Engineer: How does a nanobody grip a surface that mixes exposed methionine, valine and aromatic rings with charged arginine, lysine and aspartate? That is the problem posed by this site on the Spo0A C-terminal domain-containing protein from Lachnospiraceae.

The target is MTLEEVLMEVHYLKSYKGYPCLVSCVKRVVEDETRLCEIRKRVYLPVAEEQGIKLQNLEKNLRTVRDVFQMRGGIKMLEKHLGGKHEFFIYPRELIEALADCITNE

The starting nanobody is QVQLQESGGGLVQAGGSLRLSCAASGRTFSDDDLGWFRQAPGKEREFVAAVLWSGITYYNADSVKGRFTISRDNAKNTVSLQMNSLKPEDTAVYYCAAIEESLSTGRPIVYWGQGTQVTVSS

Analyst: Nothing here is measured; every structure and outcome is a computed prediction. Numbering runs sequentially along each chain, without an antibody scheme. Initially, the binder's framework and CDR loops surround the target's helical Met71 and Arg72, while CDR3 also reaches the target loop carrying Tyr16 and Lys17.

Engineer: Starting from that baseline, what about tyrosine 58 to asparagine in CDR2, with proline 108 to alanine in CDR3?

Analyst: The pair comes out far behind in the prediction. Tyr58 originally rests against target Arg72 and Gly73, and Pro108 against target Tyr16. Both replacements offer less packing surface, but the variant has no reliable pose to show which matters.

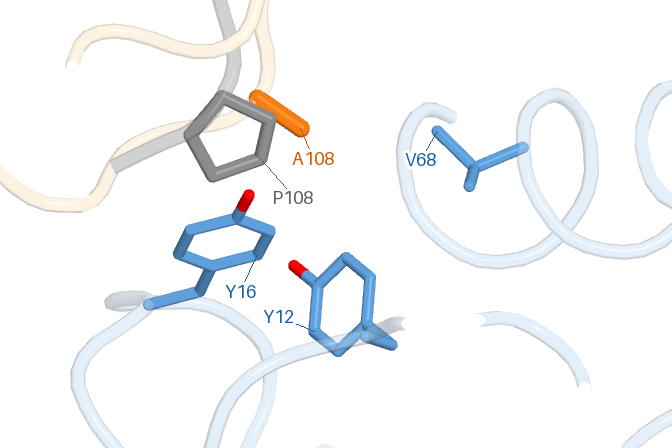
Proline 108 to alanine near target Tyr12, Tyr16 and Val68, with the old side chain gray, the new one orange and target residues blue. These views use one predicted model apiece and draw its polar contacts as dashes; the text counts only contacts that most of the models share.

Engineer: And proline 108 to valine, with valine 110 to isoleucine, both in CDR3?

Analyst: This outperforms the baseline in silico, so both edits carry forward. Val108 keeps the contact with target Tyr16. Val110 only grazes target Thr64 and Val68, whereas the longer Ile110 settles against both and Asp67. Better filling is a plausible cause, though neither edit is tested alone.

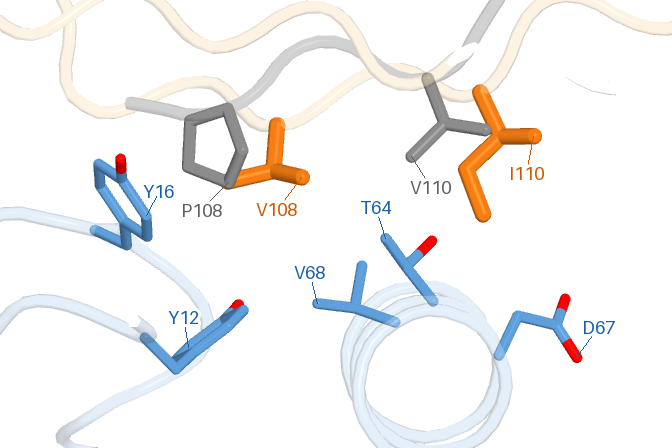
Proline 108 to valine and valine 110 to isoleucine, with target Tyr12, Tyr16, Thr64, Asp67 and Val68.

Engineer: Next is aspartate 33 to leucine in CDR1, with tyrosine 58 to leucine.

Analyst: That is predicted to weaken binding sharply, leaving no dependable pose. Asp33 forms a salt bridge with target Arg72, which leucine cannot do, and the ring beside that same arginine goes too.

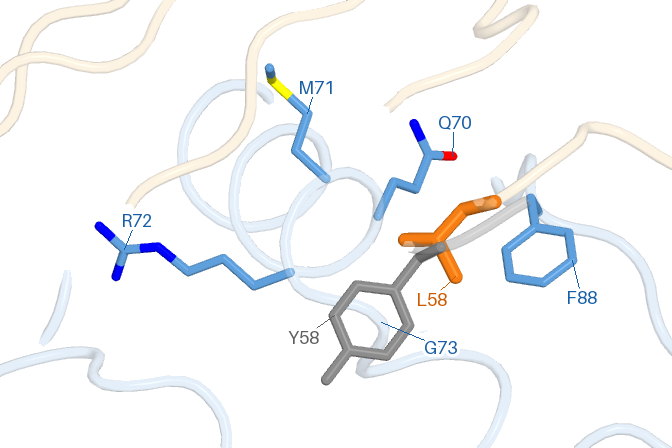
Tyrosine 58 to leucine, with target Gln70, Met71, Arg72, Gly73 and Phe88.

Engineer: What about aspartate 33 to tryptophan, with alanine 50 to leucine in CDR2?

Analyst: The variant underperforms badly in silico and cannot be placed with confidence. The salt bridge is forfeited again, and since Ala50 already touches target Met71, leucine may crowd it.

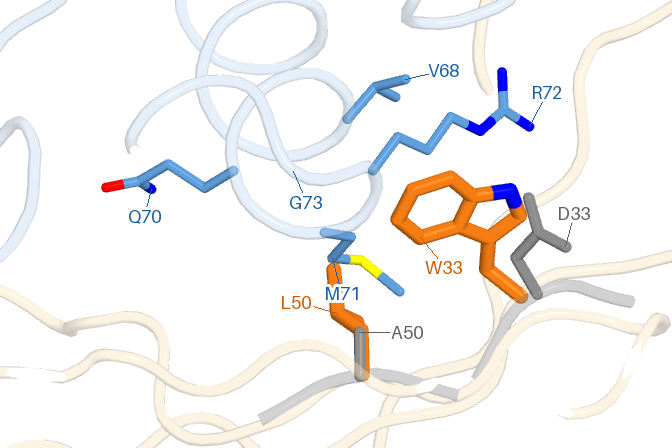
Aspartate 33 to tryptophan and alanine 50 to leucine, laid onto the earlier pose beside target Met71 and Arg72.

Engineer: How about glycine 35 to phenylalanine in CDR1, with glycine 106 to aspartate in CDR3?

Analyst: Together they are predicted to be severely damaging. Gly35 just brushes target Met71, and Gly106 skims target Ser15, Tyr16 and Lys17. A ring at 35 may not fit, but without a credible pose that remains a guess.

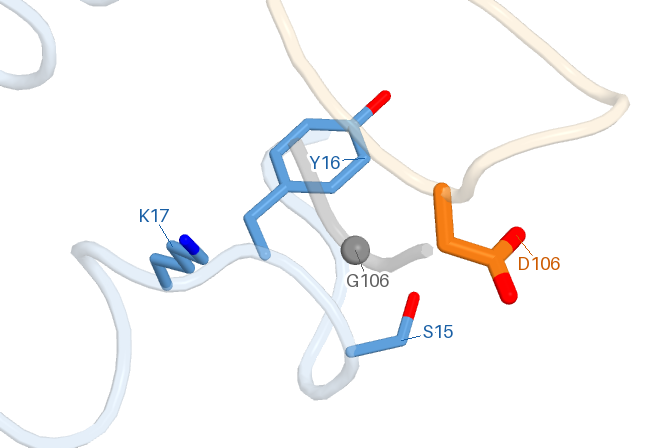
Glycine 106 to aspartate, with target Ser15, Tyr16 and Lys17.

Engineer: What of threonine 105 to aspartate and arginine 107 to aspartate, both in CDR3?

Analyst: They are predicted to strengthen binding and join the baseline. Arg107 puts positive charge beside target Lys17; Asp107 instead lies against target Tyr16 and Lys17 and hydrogen-bonds to the lysine's backbone. Asp105 lightly touches target Ser15 and Lys17, where threonine has no lasting contact. Relief of repulsion may be the reason. Elsewhere, binder Asp62 gains a salt bridge to target Lys85, Gly106 a backbone hydrogen bond to target Ser15, and Val108 contact with target Val68.

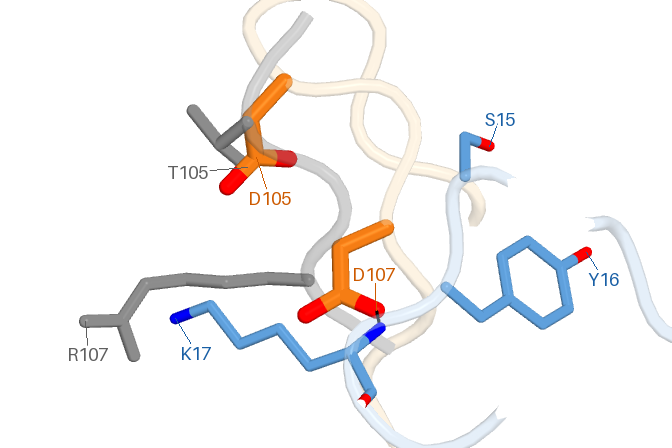
Threonine 105 to aspartate and arginine 107 to aspartate, with target Ser15, Tyr16 and Lys17.

Engineer: Now take aspartate 33 to isoleucine, with alanine 50 to tryptophan.

Analyst: This falls far behind in the prediction, with no trustworthy pose. Isoleucine cannot pair with target Arg72, and tryptophan probably needs more room than alanine occupies beside target Met71.

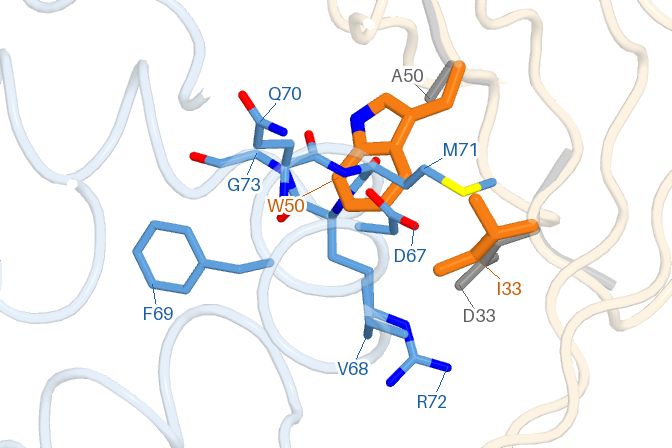
Aspartate 33 to isoleucine and alanine 50 to tryptophan, laid onto the earlier pose along target Asp67 to Gly73.

Engineer: And tyrosine 58 to asparagine, with aspartate 107 to alanine?

Analyst: Predicted binding diminishes greatly. Asn58 keeps none of tyrosine's contacts with target Arg72, Gly73 and Lys76, and Ala107 loses the hydrogen bond, scarcely reaching target Lys17. Binder Tyr59 takes up contact with target Arg72 and Gly73 while several framework contacts vanish, suggesting a shifted pose.

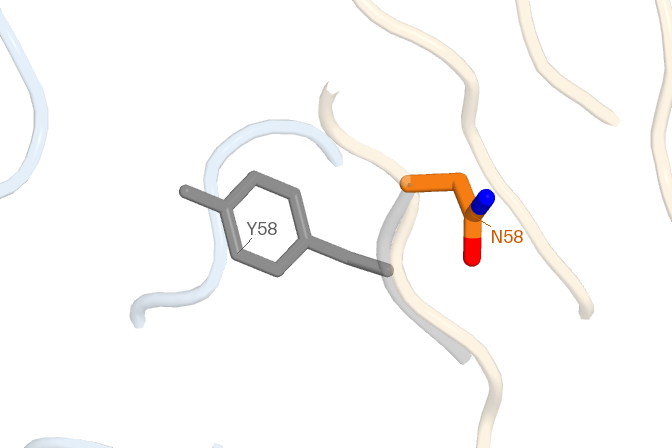
Tyrosine 58 to asparagine, with the old binder laid onto the new pose and no target residue near enough to draw.

Engineer: What about aspartate 33 to glutamine, with alanine 97 to glutamine in CDR3?

Analyst: The edits are predicted to be highly damaging, and no convincing pose emerges. Glutamine is polar but lacks the charge that pairs with target Arg72. At 97, it puts a longer, polar side chain where alanine meets the greasy target Met71.

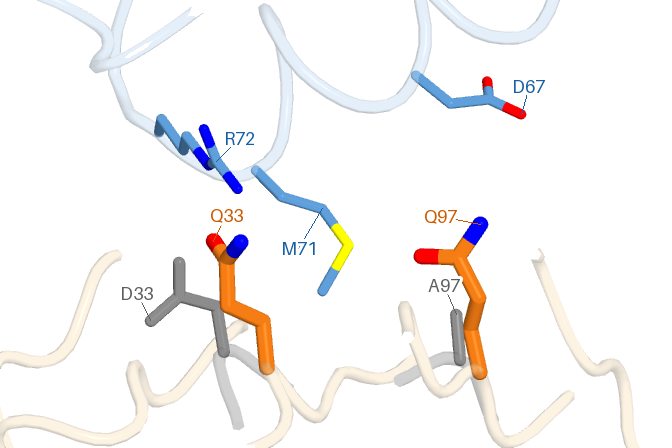
Aspartate 33 to glutamine and alanine 97 to glutamine, with target Asp67, Met71 and Arg72.

Engineer: Then leucine 52 to glycine in CDR2, with valine 108 to isoleucine?

Analyst: This underperforms the baseline in silico. Glycine gives up leucine's packing on target Arg72. Ile108 keeps target Tyr16 and Val68 but loses valine's contact with Tyr12, so extra bulk buys no extra reach. The binder's bonds to target Lys85 and Ser15 also disappear.

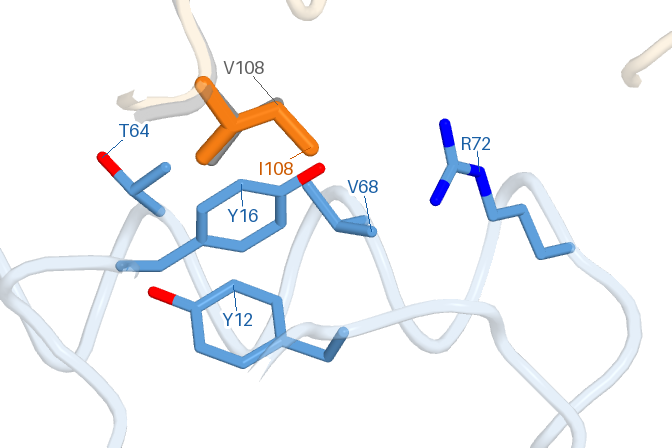
Valine 108 to isoleucine, with target Tyr12, Tyr16, Thr64, Val68 and Arg72.

Engineer: How does tyrosine 58 to arginine fare, with aspartate 105 to valine?

Analyst: It is predicted to weaken binding. Arg58 retains only target Gly73, and its positive charge may sit poorly near target Arg72 and Lys76. Val105 loses aspartate's light touch on target Ser15 and Lys17.

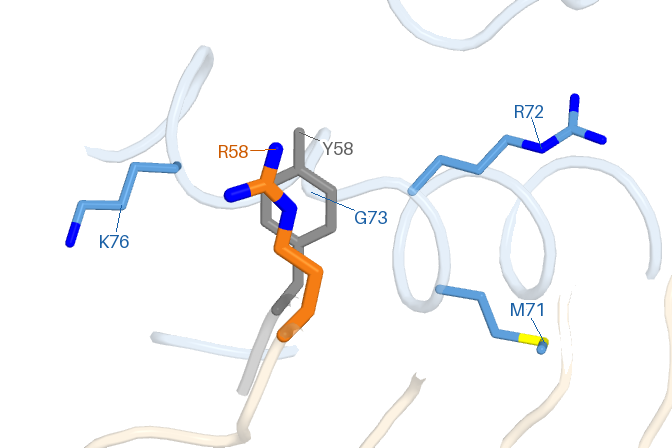
Tyrosine 58 to arginine, with target Met71, Arg72, Gly73 and Lys76.

Engineer: And tyrosine 58 to phenylalanine, with valine 108 to alanine?

Analyst: That comes out far behind in the prediction. Phe58, lacking the hydroxyl, keeps target Arg72 and Gly73 but loses Lys76. Ala108 keeps target Tyr16 but loses Tyr12 and Val68. The bonds to target Lys85 and Ser15 go too, so two small trims may loosen a wider area.

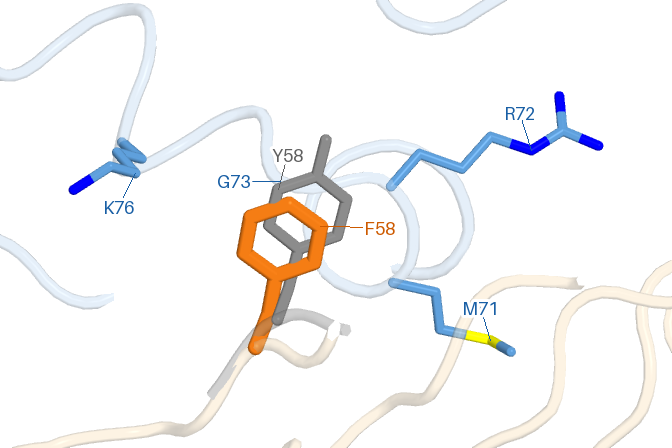
Tyrosine 58 to phenylalanine, with target Met71, Arg72, Gly73 and Lys76.

Engineer: What about glycine 35 to tyrosine, with tyrosine 58 to aspartate?

Analyst: In silico it underperforms by a wide margin, and its placement is uncertain. Aspartate might seem suited to target Arg72 and Lys76, but it lacks the ring's packing surface. Tyr35 may also crowd target Met71, so the causes cannot be separated.

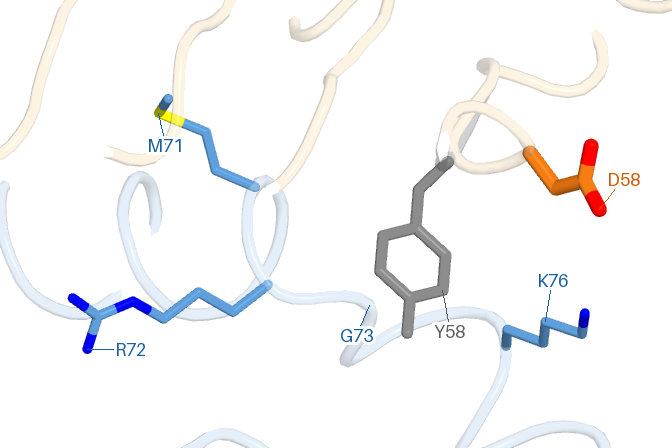
Tyrosine 58 to aspartate, laid onto the earlier pose with target Met71, Arg72, Gly73 and Lys76.

Engineer: Consider aspartate 33 to tryptophan, with aspartate 107 to glycine.

Analyst: This is predicted to diminish binding greatly. Trp33 trades the salt bridge for packing on target Met71 and Arg72, and binder Asp32 pairs with the arginine instead. Gly107 merely grazes target Tyr16, although binder Gly106 now hydrogen-bonds to the backbone of target Lys17. These substitutes apparently fail to compensate.

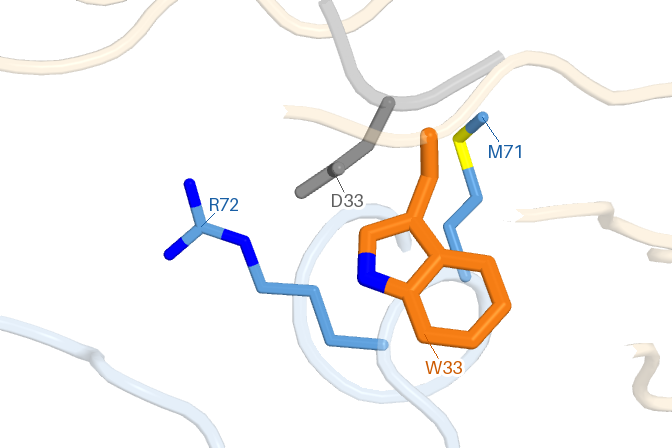
Aspartate 33 to tryptophan, with target Met71 and Arg72.

Engineer: What about glutamate 101 to aspartate and glycine 106 to asparagine, both in CDR3?

Analyst: The pair is predicted to boost binding and becomes the baseline. The shorter Asp101 keeps glutamate's salt bridge to target Arg72, plus its hydrogen bond and packing with target Tyr16. Asn106 lies against target Ser15 in place of glycine's backbone hydrogen bond, and binder Asp107 loses target Tyr16. These contacts do not clearly explain the gain.

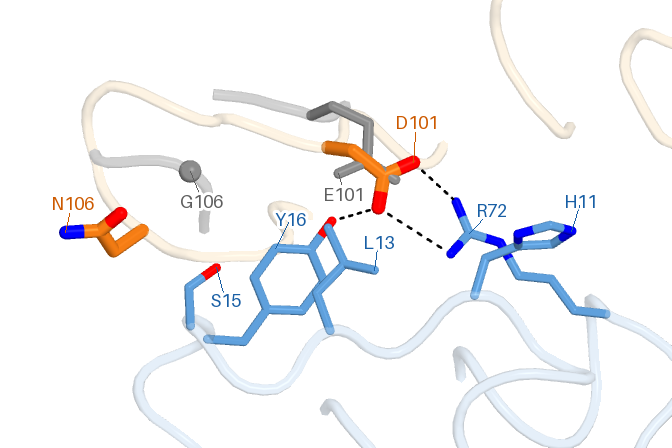
Glutamate 101 to aspartate and glycine 106 to asparagine, with target His11, Leu13, Ser15, Tyr16 and Arg72.

Engineer: And aspartate 107 to leucine, with valine 108 to proline?

Analyst: The prediction puts this far behind. Leu107 still touches target Lys17 but offers no opposite charge. Pro108 keeps only target Tyr16, losing Tyr12 and Val68, and binder Ile110 also slips off Val68.

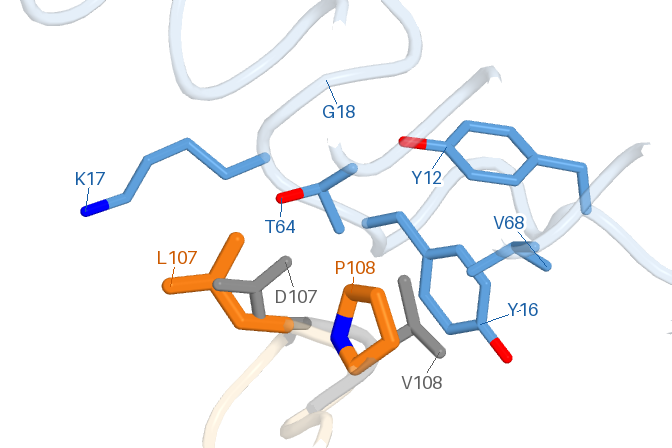
Aspartate 107 to leucine and valine 108 to proline, with target Tyr12, Tyr16, Lys17 and Val68.

Engineer: How about tyrosine 59 to glutamate in CDR2, with isoleucine 99 to valine in CDR3?

Analyst: They are predicted to be tolerated, finishing about level, so the baseline stands. Either residue at 59 only skims target Phe88. Val99 keeps target Val68 and Met71 but loses Arg72. Small gains and losses elsewhere may cancel.

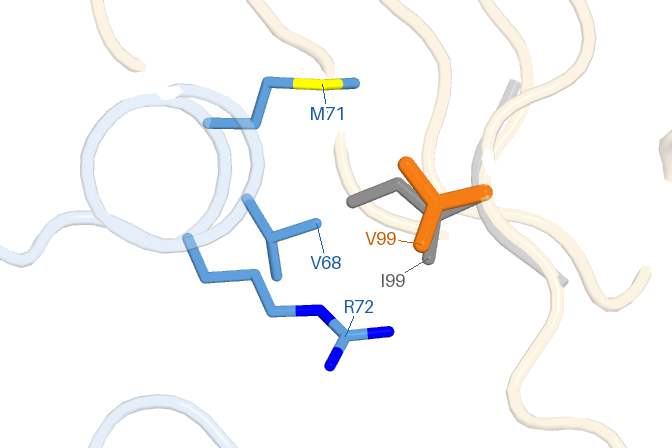
Isoleucine 99 to valine, with target Val68, Met71 and Arg72.

Engineer: Which design is best overall?

Analyst: The one carrying Asp101, Asp105, Asn106, Asp107, Val108 and Ile110, all in CDR3. It comes out far ahead of the start, with a confidently predicted interface.

Its sequence is QVQLQESGGGLVQAGGSLRLSCAASGRTFSDDDLGWFRQAPGKEREFVAAVLWSGITYYNADSVKGRFTISRDNAKNTVSLQMNSLKPEDTAVYYCAAIEDSLSDNDVIIYWGQGTQVTVSS

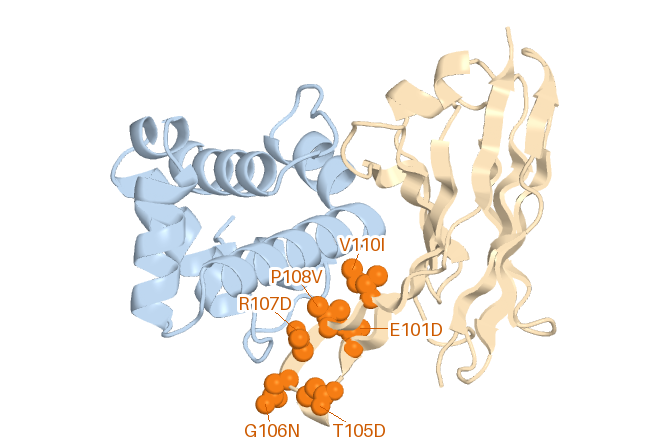
The final complex, with the target pale blue, the binder pale orange and side chains that differ from the start as orange spheres.

Engineer: So what does this target want from a binder?

Analyst: The predictions favor acidic residues at binder positions 33 and 101 to pair with target Arg72, with Leu52 and Tyr58 packed alongside it. Around target Met71, they favor keeping Gly35, Ala50 and Ala97 small, among the larger hydrophobic Phe37, Phe47 and isoleucine or valine at 99. Binder Val108 and Ile110 suit the patch around target Val68, and aspartates at 105 and 107 suit the loop bearing target Lys17.

They argue against positive charge facing that lysine, bulk crowding the methionine, shrinking Val108, and replacing Asp33 or Tyr58. Since every trial pairs two edits, each single-position preference remains an inference.